The target is the cation tolerance protein CutA from the Microgenomates group.

Target sequence: MKTYPLTLTYITCKDESEAMRIGTELLRRRLCGCINIIPAMTSVYFWPPESDAIEEAHETVLIAKTIPERYPELEQTVLKIHSYDTPCVMAIPVSQVADKYYRWLMKEMEGSHETAG

Starting nanobody, numbered sequentially rather than by an antibody scheme: QVQLQESGGGLVQAGGSLRLSCAVSGSISSFKRVDWYRQAPGKQRELVASLYRDGDTSYADSVKGRFTITRDNAKNTVYLQMNSLKPEDTAVYYCHALGGSGGPHVAGPEYWGQGTQVTVSS

Structure prediction before any mutation:
Amino acid sequence: MKTYPLTLTYITCKDESEAMRIGTELLRRRLCGCINIIPAMTSVYFWPPESDAIEEAHETVLIAKTIPERYPELEQTVLKIHSYDTPCVMAIPVSQVADKYYRWLMKEMEGSHETAG
Amino acid sequence: QVQLQESGGGLVQAGGSLRLSCAVSGSISSFKRVDWYRQAPGKQRELVASLYRDGDTSYADSVKGRFTITRDNAKNTVYLQMNSLKPEDTAVYYCHALGGSGGPHVAGPEYWGQGTQVTVSS
């Protein structure tokens, strides 16, 4: 089985504005080639720590499409610029992807290779 | 209690420069980031520049190359140097700081200054 080294980065954000801000910064740094923003998501979890109390947060999902070798710097950047102290940032490996889409994504992460002309 | 106080706003001709200051009560190195926002009449407040604890910066596309955010840890002051000012830079500018003690689903505490007016005449 042939696998392409593609990673979806799953990131939860407090709102759409934060997701857009983080996502566009990742794009500008060429740490990913594409982002998706899913504006409505409900997180359900125990809070405060060591409590049985269940809380809800209304959040936004940011997905950044990248490759494994870029993920460490992507993660460090998100942790730095994110408003949360302990944000959800995780890599999901992609087992298969359409060849044309993969090639486009790789080209975009190489950034501009313009020469003075 | 953390307090932020902006100063340095005023009236300036297009092409001119201003430097805004944000004095912080407490240590600015303890914040996750310090930002400048601006709000023009009839528009939503927008992020202009950010300074992170490690010294990295980010800027809105509309000001990149013209504005520079810096800090002086000894004076607990953050600056926004604004060069090549345009009429569309006219706004109230706000200093903002983000504390680093949030959780996995909630931001740390946020602090805002009262704002300083910048008016750029053509």

All structures and effects on binding described here are computer predictions, with no laboratory measurement behind them.

What does G102H do to the strength of the complex? G102, in the nanobody's CDR3 loop, only grazes the target's D85. The change is predicted to weaken the complex. Histidine brushes the target's W47 instead, while the binder's S101 gains hydrogen bonds to D85 and its K32 meets the target's S83. These added contacts do not explain the decline, and the starting design remains the baseline.

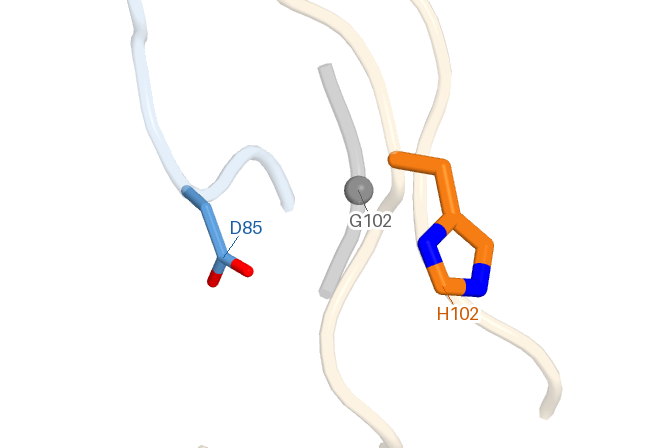
G102H near the target's D85, with the old side chain in gray, the new one in orange and target residues in blue. Dashes in these pictures mark polar contacts in a single prediction; the description keeps to bonds found in a majority of the models.

Does the V106Y mutant show enhanced affinity over the baseline? V106, also in CDR3, makes only glancing contact with the target's Y84 and D85. Yes, predicted affinity is enhanced. Tyrosine rests against the target's W47, probably because its broad ring reaches a tryptophan surface that the short valine could not. V106Y joins the baseline.

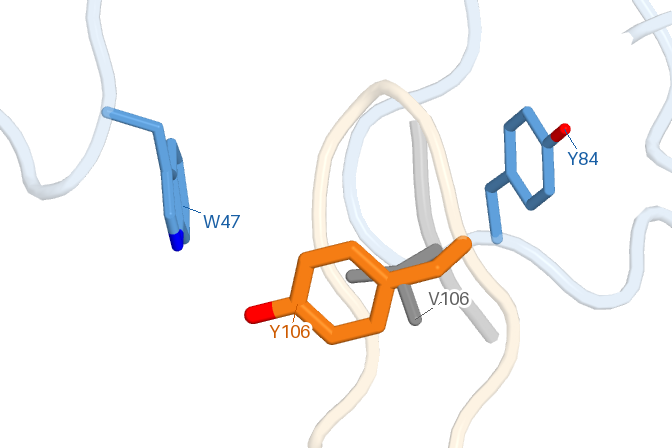
V106Y with the target's W47 and Y84.

How does L98Y + A107V alter binding? Both original CDR3 residues lie against the target's S83. The pair severely erodes predicted binding, leaving no reliable placement for the nanobody. Enlarging two side chains around the same small serine may crowd it, though neither change can be blamed individually.

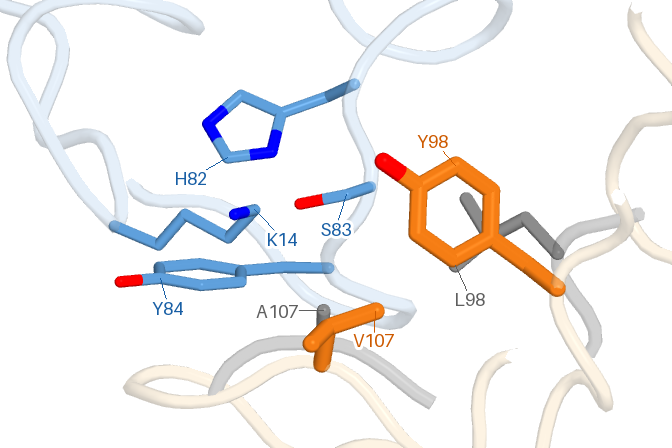
L98Y + A107V with the target's K14, H82, S83 and Y84.

Does D56N improve binding, or is it a liability? D56, in CDR2, forms salt bridges with the target's R29 and K80. In the prediction, the change is a major liability. Asparagine loses those bridges and merely skims K80, and the binder's framework residue L47 parts from the target's R21. Since asparagine has nearly the shape of aspartate, the negative charge is probably what this basic patch needs.

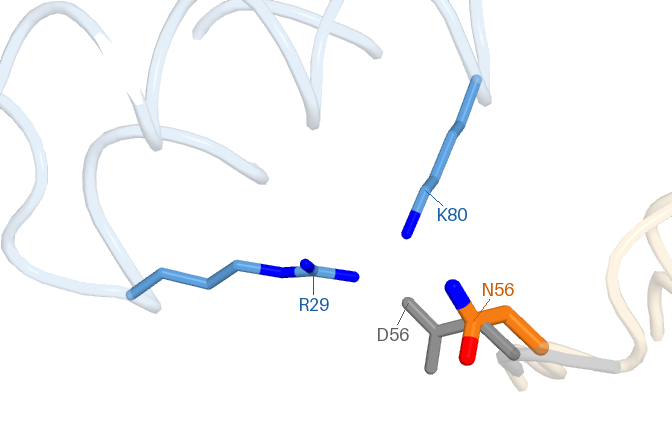
D56N with the target's R29 and K80.

Can S58T + L98F out-bind the baseline? In CDR2, S58 lightly touches the target's E25 and R29, while CDR3's L98 leans on S83. No, the mutant is predicted to fall short. Both replacements keep those same partners, and the binder's H105 picks up the target's S43, but the salt bridge from the binder's E110 to the target's K14 disappears. A rigid ring at 98 might shift CDR3, although threonine could also contribute.

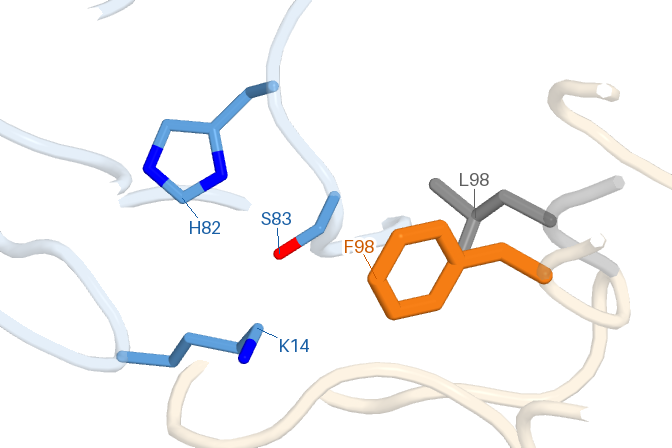
L98F with the target's K14, H82 and S83.

What effect does Y52R have on the complex? The CDR2 tyrosine lies against K80 and I81 on a target helix. The modelled complex is greatly weakened, with no trustworthy binding orientation. Arginine probably suffers twice: it gives up a flat ring suited to those side chains' hydrocarbon surfaces, and it brings positive charge next to K80.

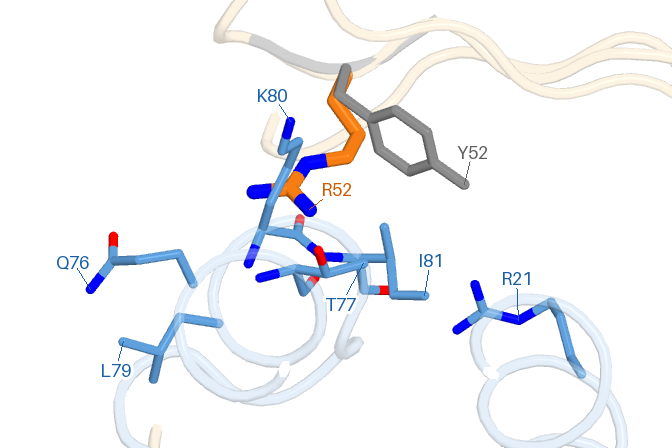
Y52R laid onto the earlier design's pose, with the target's R21, Q76, T77, L79, K80 and I81.

Does G103A raise affinity? This CDR3 glycine makes a backbone-to-backbone hydrogen bond with the target's D85. No, computed affinity is diminished. Alanine contacts the target's W47 but loses that bond, while the binder's S101 backbone bonds to D85 instead. Glycine may allow a loop shape that even a methyl group disturbs.

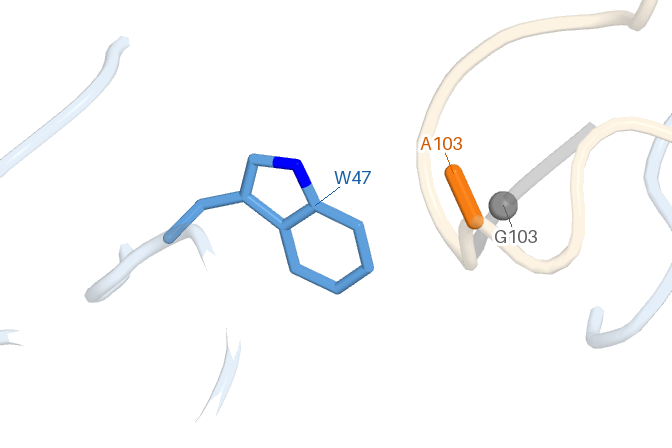
G103A beside the target's W47.

How does G102Y affect binding? The baseline's glycine sits at the edge of the target's D85. The change sharply erodes predicted binding. Tyrosine hardly reaches the target's W47, and the binder's P104 and Y106 both lose their hold on it. The binder's L47 also leaves the target's R21. New bonds from the binder's K32 and S101 to D85 apparently cannot make up for this, which suggests that the bulky ring pushes CDR3 out of a useful arrangement.

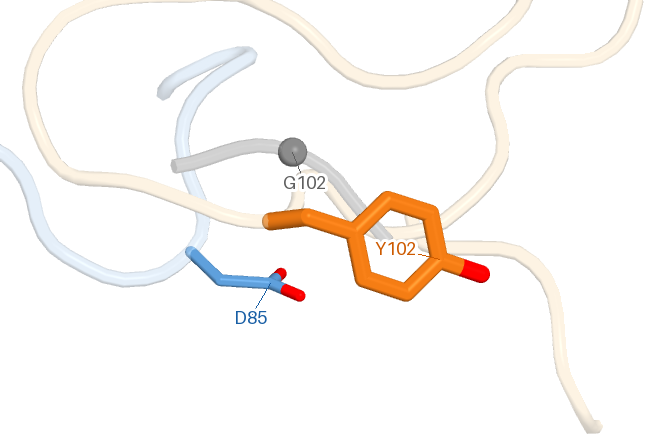
G102Y near the target's D85.

Is D56S + S58G a help or a hindrance? In CDR2, D56 pairs with the target's R29 and K80, and S58 brushes E25 and R29. The combination is predicted to be a serious hindrance. Serine offers a hydrogen bond to K80 in place of the salt bridges, glycine makes no lasting contact, and the binder's D54 loses its own bridge to K80. The effects cannot be separated, but they fit the need for charge suggested by D56N.

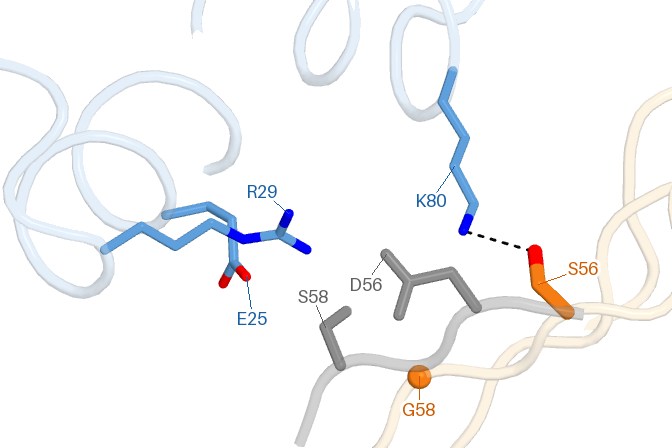
D56S + S58G with the target's E25, R29 and K80.

Can Y52I + A107I beat the baseline? CDR2's Y52 covers the target's K80 and I81, and CDR3's A107 tucks against S83. No, it falls far short in the prediction, and no dependable docking arrangement emerges. Losing the ring at 52, crowding S83 with a branched side chain, or both could be responsible.

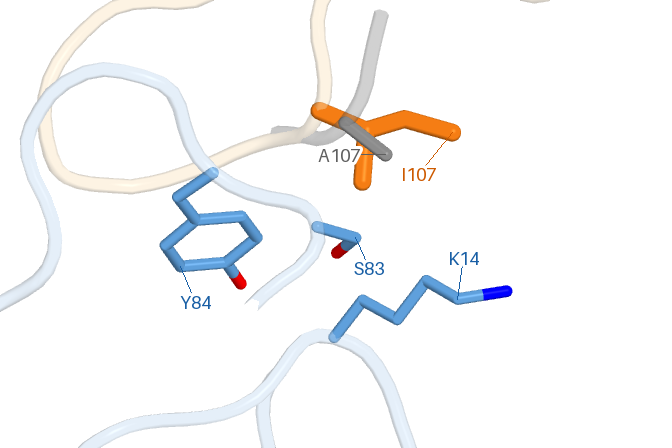
A107I with the target's K14, S83 and Y84.

What does S58Y do to the interface? The small CDR2 serine has just a light touch on the target's E25 and R29. The change weakens the predicted interaction. Tyrosine only grazes E25 and R28, and the binder's L47 comes away from the target's R21. The ring seems to find no snug place along this charged helix and may nudge the framework away.

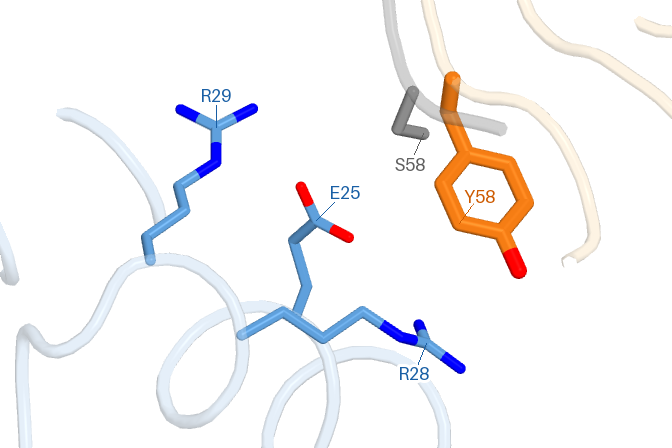
S58Y with the target's E25, R28 and R29.

Does L98M + Y106F have higher affinity than the baseline? These CDR3 residues rest against the target's S83 and W47, respectively. Yes, modelled affinity is higher. Methionine and phenylalanine keep the same partners, and the binder's R33 gains a hydrogen bond to S83. Flexible methionine may settle more easily than leucine, and the W47 contact evidently survives without tyrosine's hydroxyl. Which change brings the gain is unknown, and both enter the baseline.

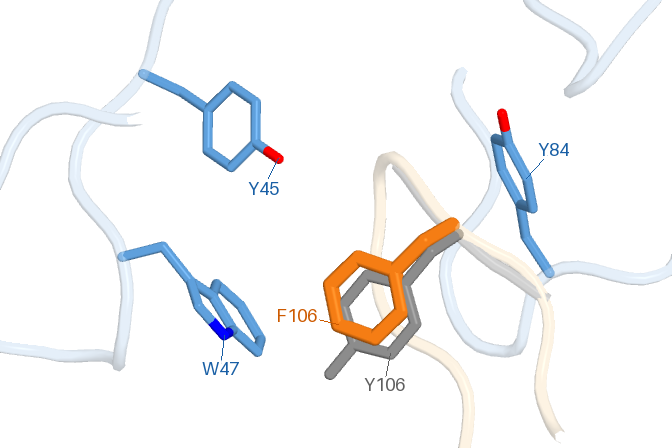
Y106F with the target's Y45, W47 and Y84.

What happens to binding with R33G? R33, in CDR1, hydrogen bonds to the target's S83 but also presses against R21, another positive residue. Predicted binding stays about as it is, so the baseline keeps arginine. Glycine makes no steady contact, suggesting that arginine's useful interactions and its charge repulsion roughly cancel.

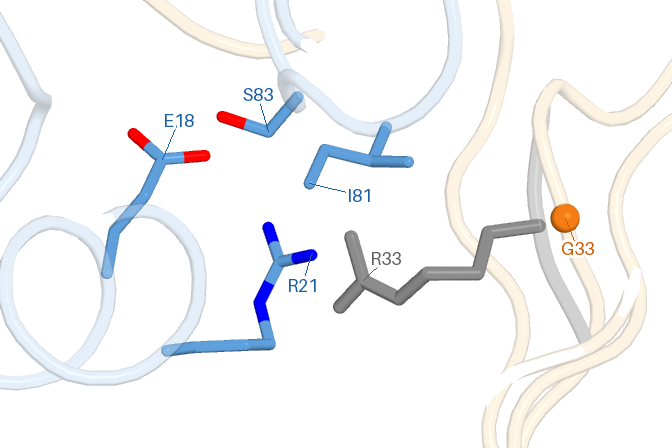
R33G with the target's E18, R21, I81 and S83.

Is D54E an improvement or a liability? CDR2's D54 nestles against the target's K80 and forms a salt bridge with it. The change is a large predicted liability. Glutamate scarcely meets K80, and the binder's D56 loses its bridge to that lysine too, although Y52 gains a hydrogen bond to the target's R21. The charge is unchanged, so the extra methylene probably spoils the spacing.

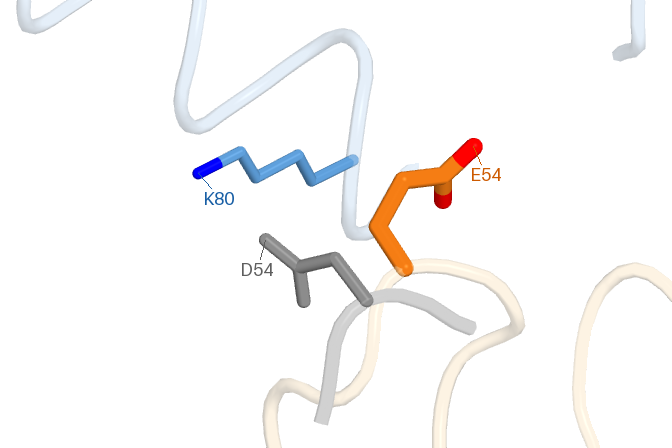
D54E beside the target's K80.

Can R33W + Y52V outdo the baseline? CDR1's R33 touches the target's R21 and S83, while CDR2's Y52 lies over K80 and I81. No, it is expected to bind less well. Tryptophan spreads across R21, I81, H82 and S83, but valine retains only faint contact with K80 and I81. The binder also loses K32's hydrogen bond to the target's L79 and D56's bridge to R29. Shrinking residue 52 is a plausible cause, but tryptophan's bulk cannot be ruled out.

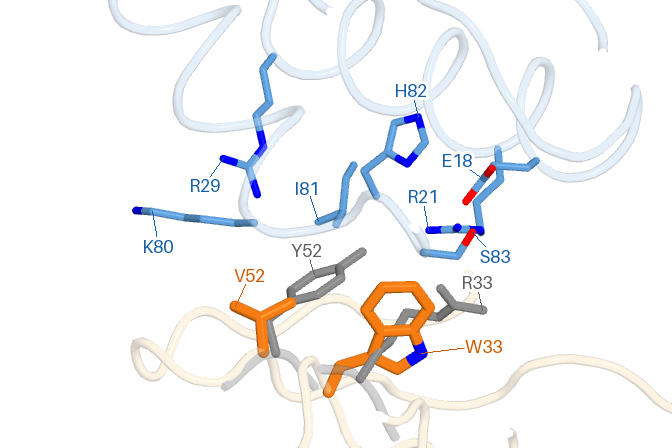
R33W + Y52V with the target's E18, R21, R29, K80, I81, H82 and S83.

What does R33Y do to binding strength? The CDR1 arginine bonds to the target's S83 while sitting close to the like-charged R21. The change strengthens predicted binding. Tyrosine hydrogen bonds to R21 and lies against both R21 and I81. Glycine also removes the repulsion yet gains nothing, so the benefit likely comes from replacing it with favorable contacts. R33Y is added to the baseline.

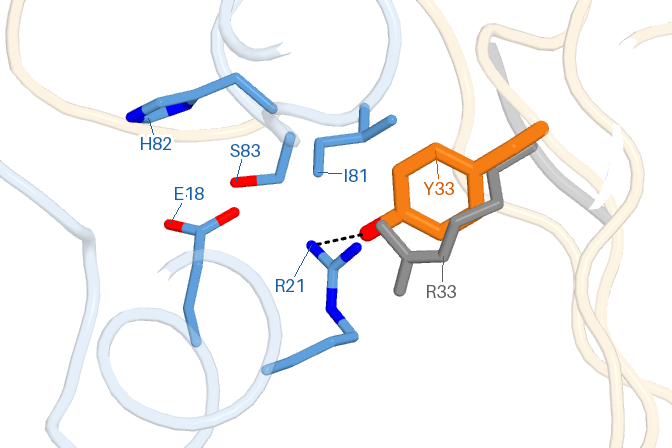
R33Y with the target's E18, R21, I81, H82 and S83.

Does S101N enhance affinity? In the baseline, this CDR3 serine has no persistent target partner. No, predicted affinity is comparable, and the change is not kept. The backbones of N101 and G102 bond to the target's D85, but the binder's K32 and G103 lose bonds to the target's L79 and T86, respectively. The trade appears roughly even.

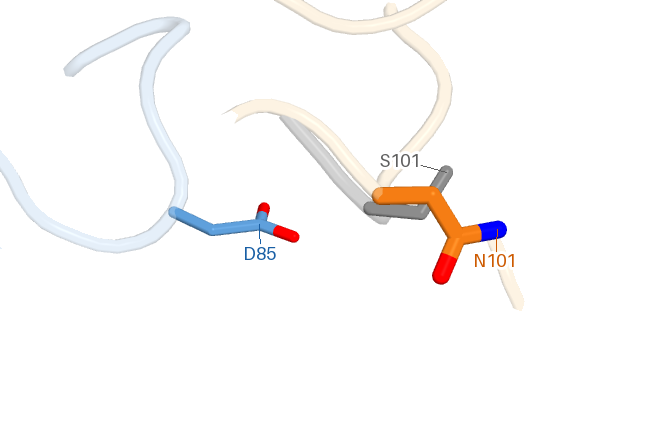
S101N near the target's D85.

How does G102K change binding? The CDR3 glycine still only skirts the target's D85. The change leaves computed binding much the same and is not carried forward. Lysine just brushes the target's W47. The binder's D35 and S50 gain bonds to the target's R21, and S101 to D85, while G103 loses T86 and A107 loses S83. A flexible chain may be easier to accommodate here than histidine or tyrosine, though the baseline has also changed since those mutants.

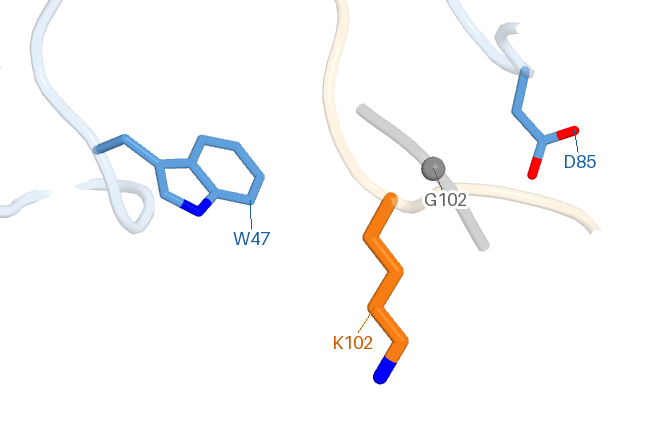
G102K with the target's W47 and D85.

The best design overall carries R33Y + L98M + V106F, with position 106 reached by way of tyrosine. It is predicted to bind far better than the starting nanobody, through a confidently modelled interface.

Final sequence: QVQLQESGGGLVQAGGSLRLSCAVSGSISSFKYVDWYRQAPGKQRELVASLYRDGDTSYADSVKGRFTITRDNAKNTVYLQMNSLKPEDTAVYYCHAMGGSGGPHFAGPEYWGQGTQVTVSS

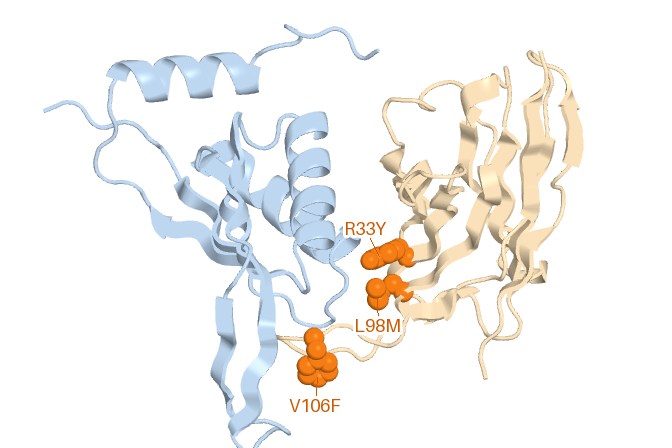
The whole final complex, with the target in pale blue, the binder in pale orange and side chains that differ from the start as orange spheres.

Against the target's basic helical surface, the predictions favor short acidic side chains at binder positions 54 and 56, where aspartates engage K80 and, from 56, R29. They favor tyrosine at 52 over K80 and I81, and tyrosine at 33 against R21 and I81. In CDR3, they favor an aromatic ring at 106 for the target's W47, flexible methionine at 98 and small alanine at 107 around S83, and glycine at 103. The binder's K32, H105 and E110, never varied, add polar contacts to the target's L79–Y84 backbone, E59 and K14, respectively.

The predictions argue against neutralizing D56, lengthening D54, replacing Y52, enlarging G103 or putting rings at 58 or 102. Rings at 98 and branched side chains at 107 also look risky, though they appear only alongside other changes.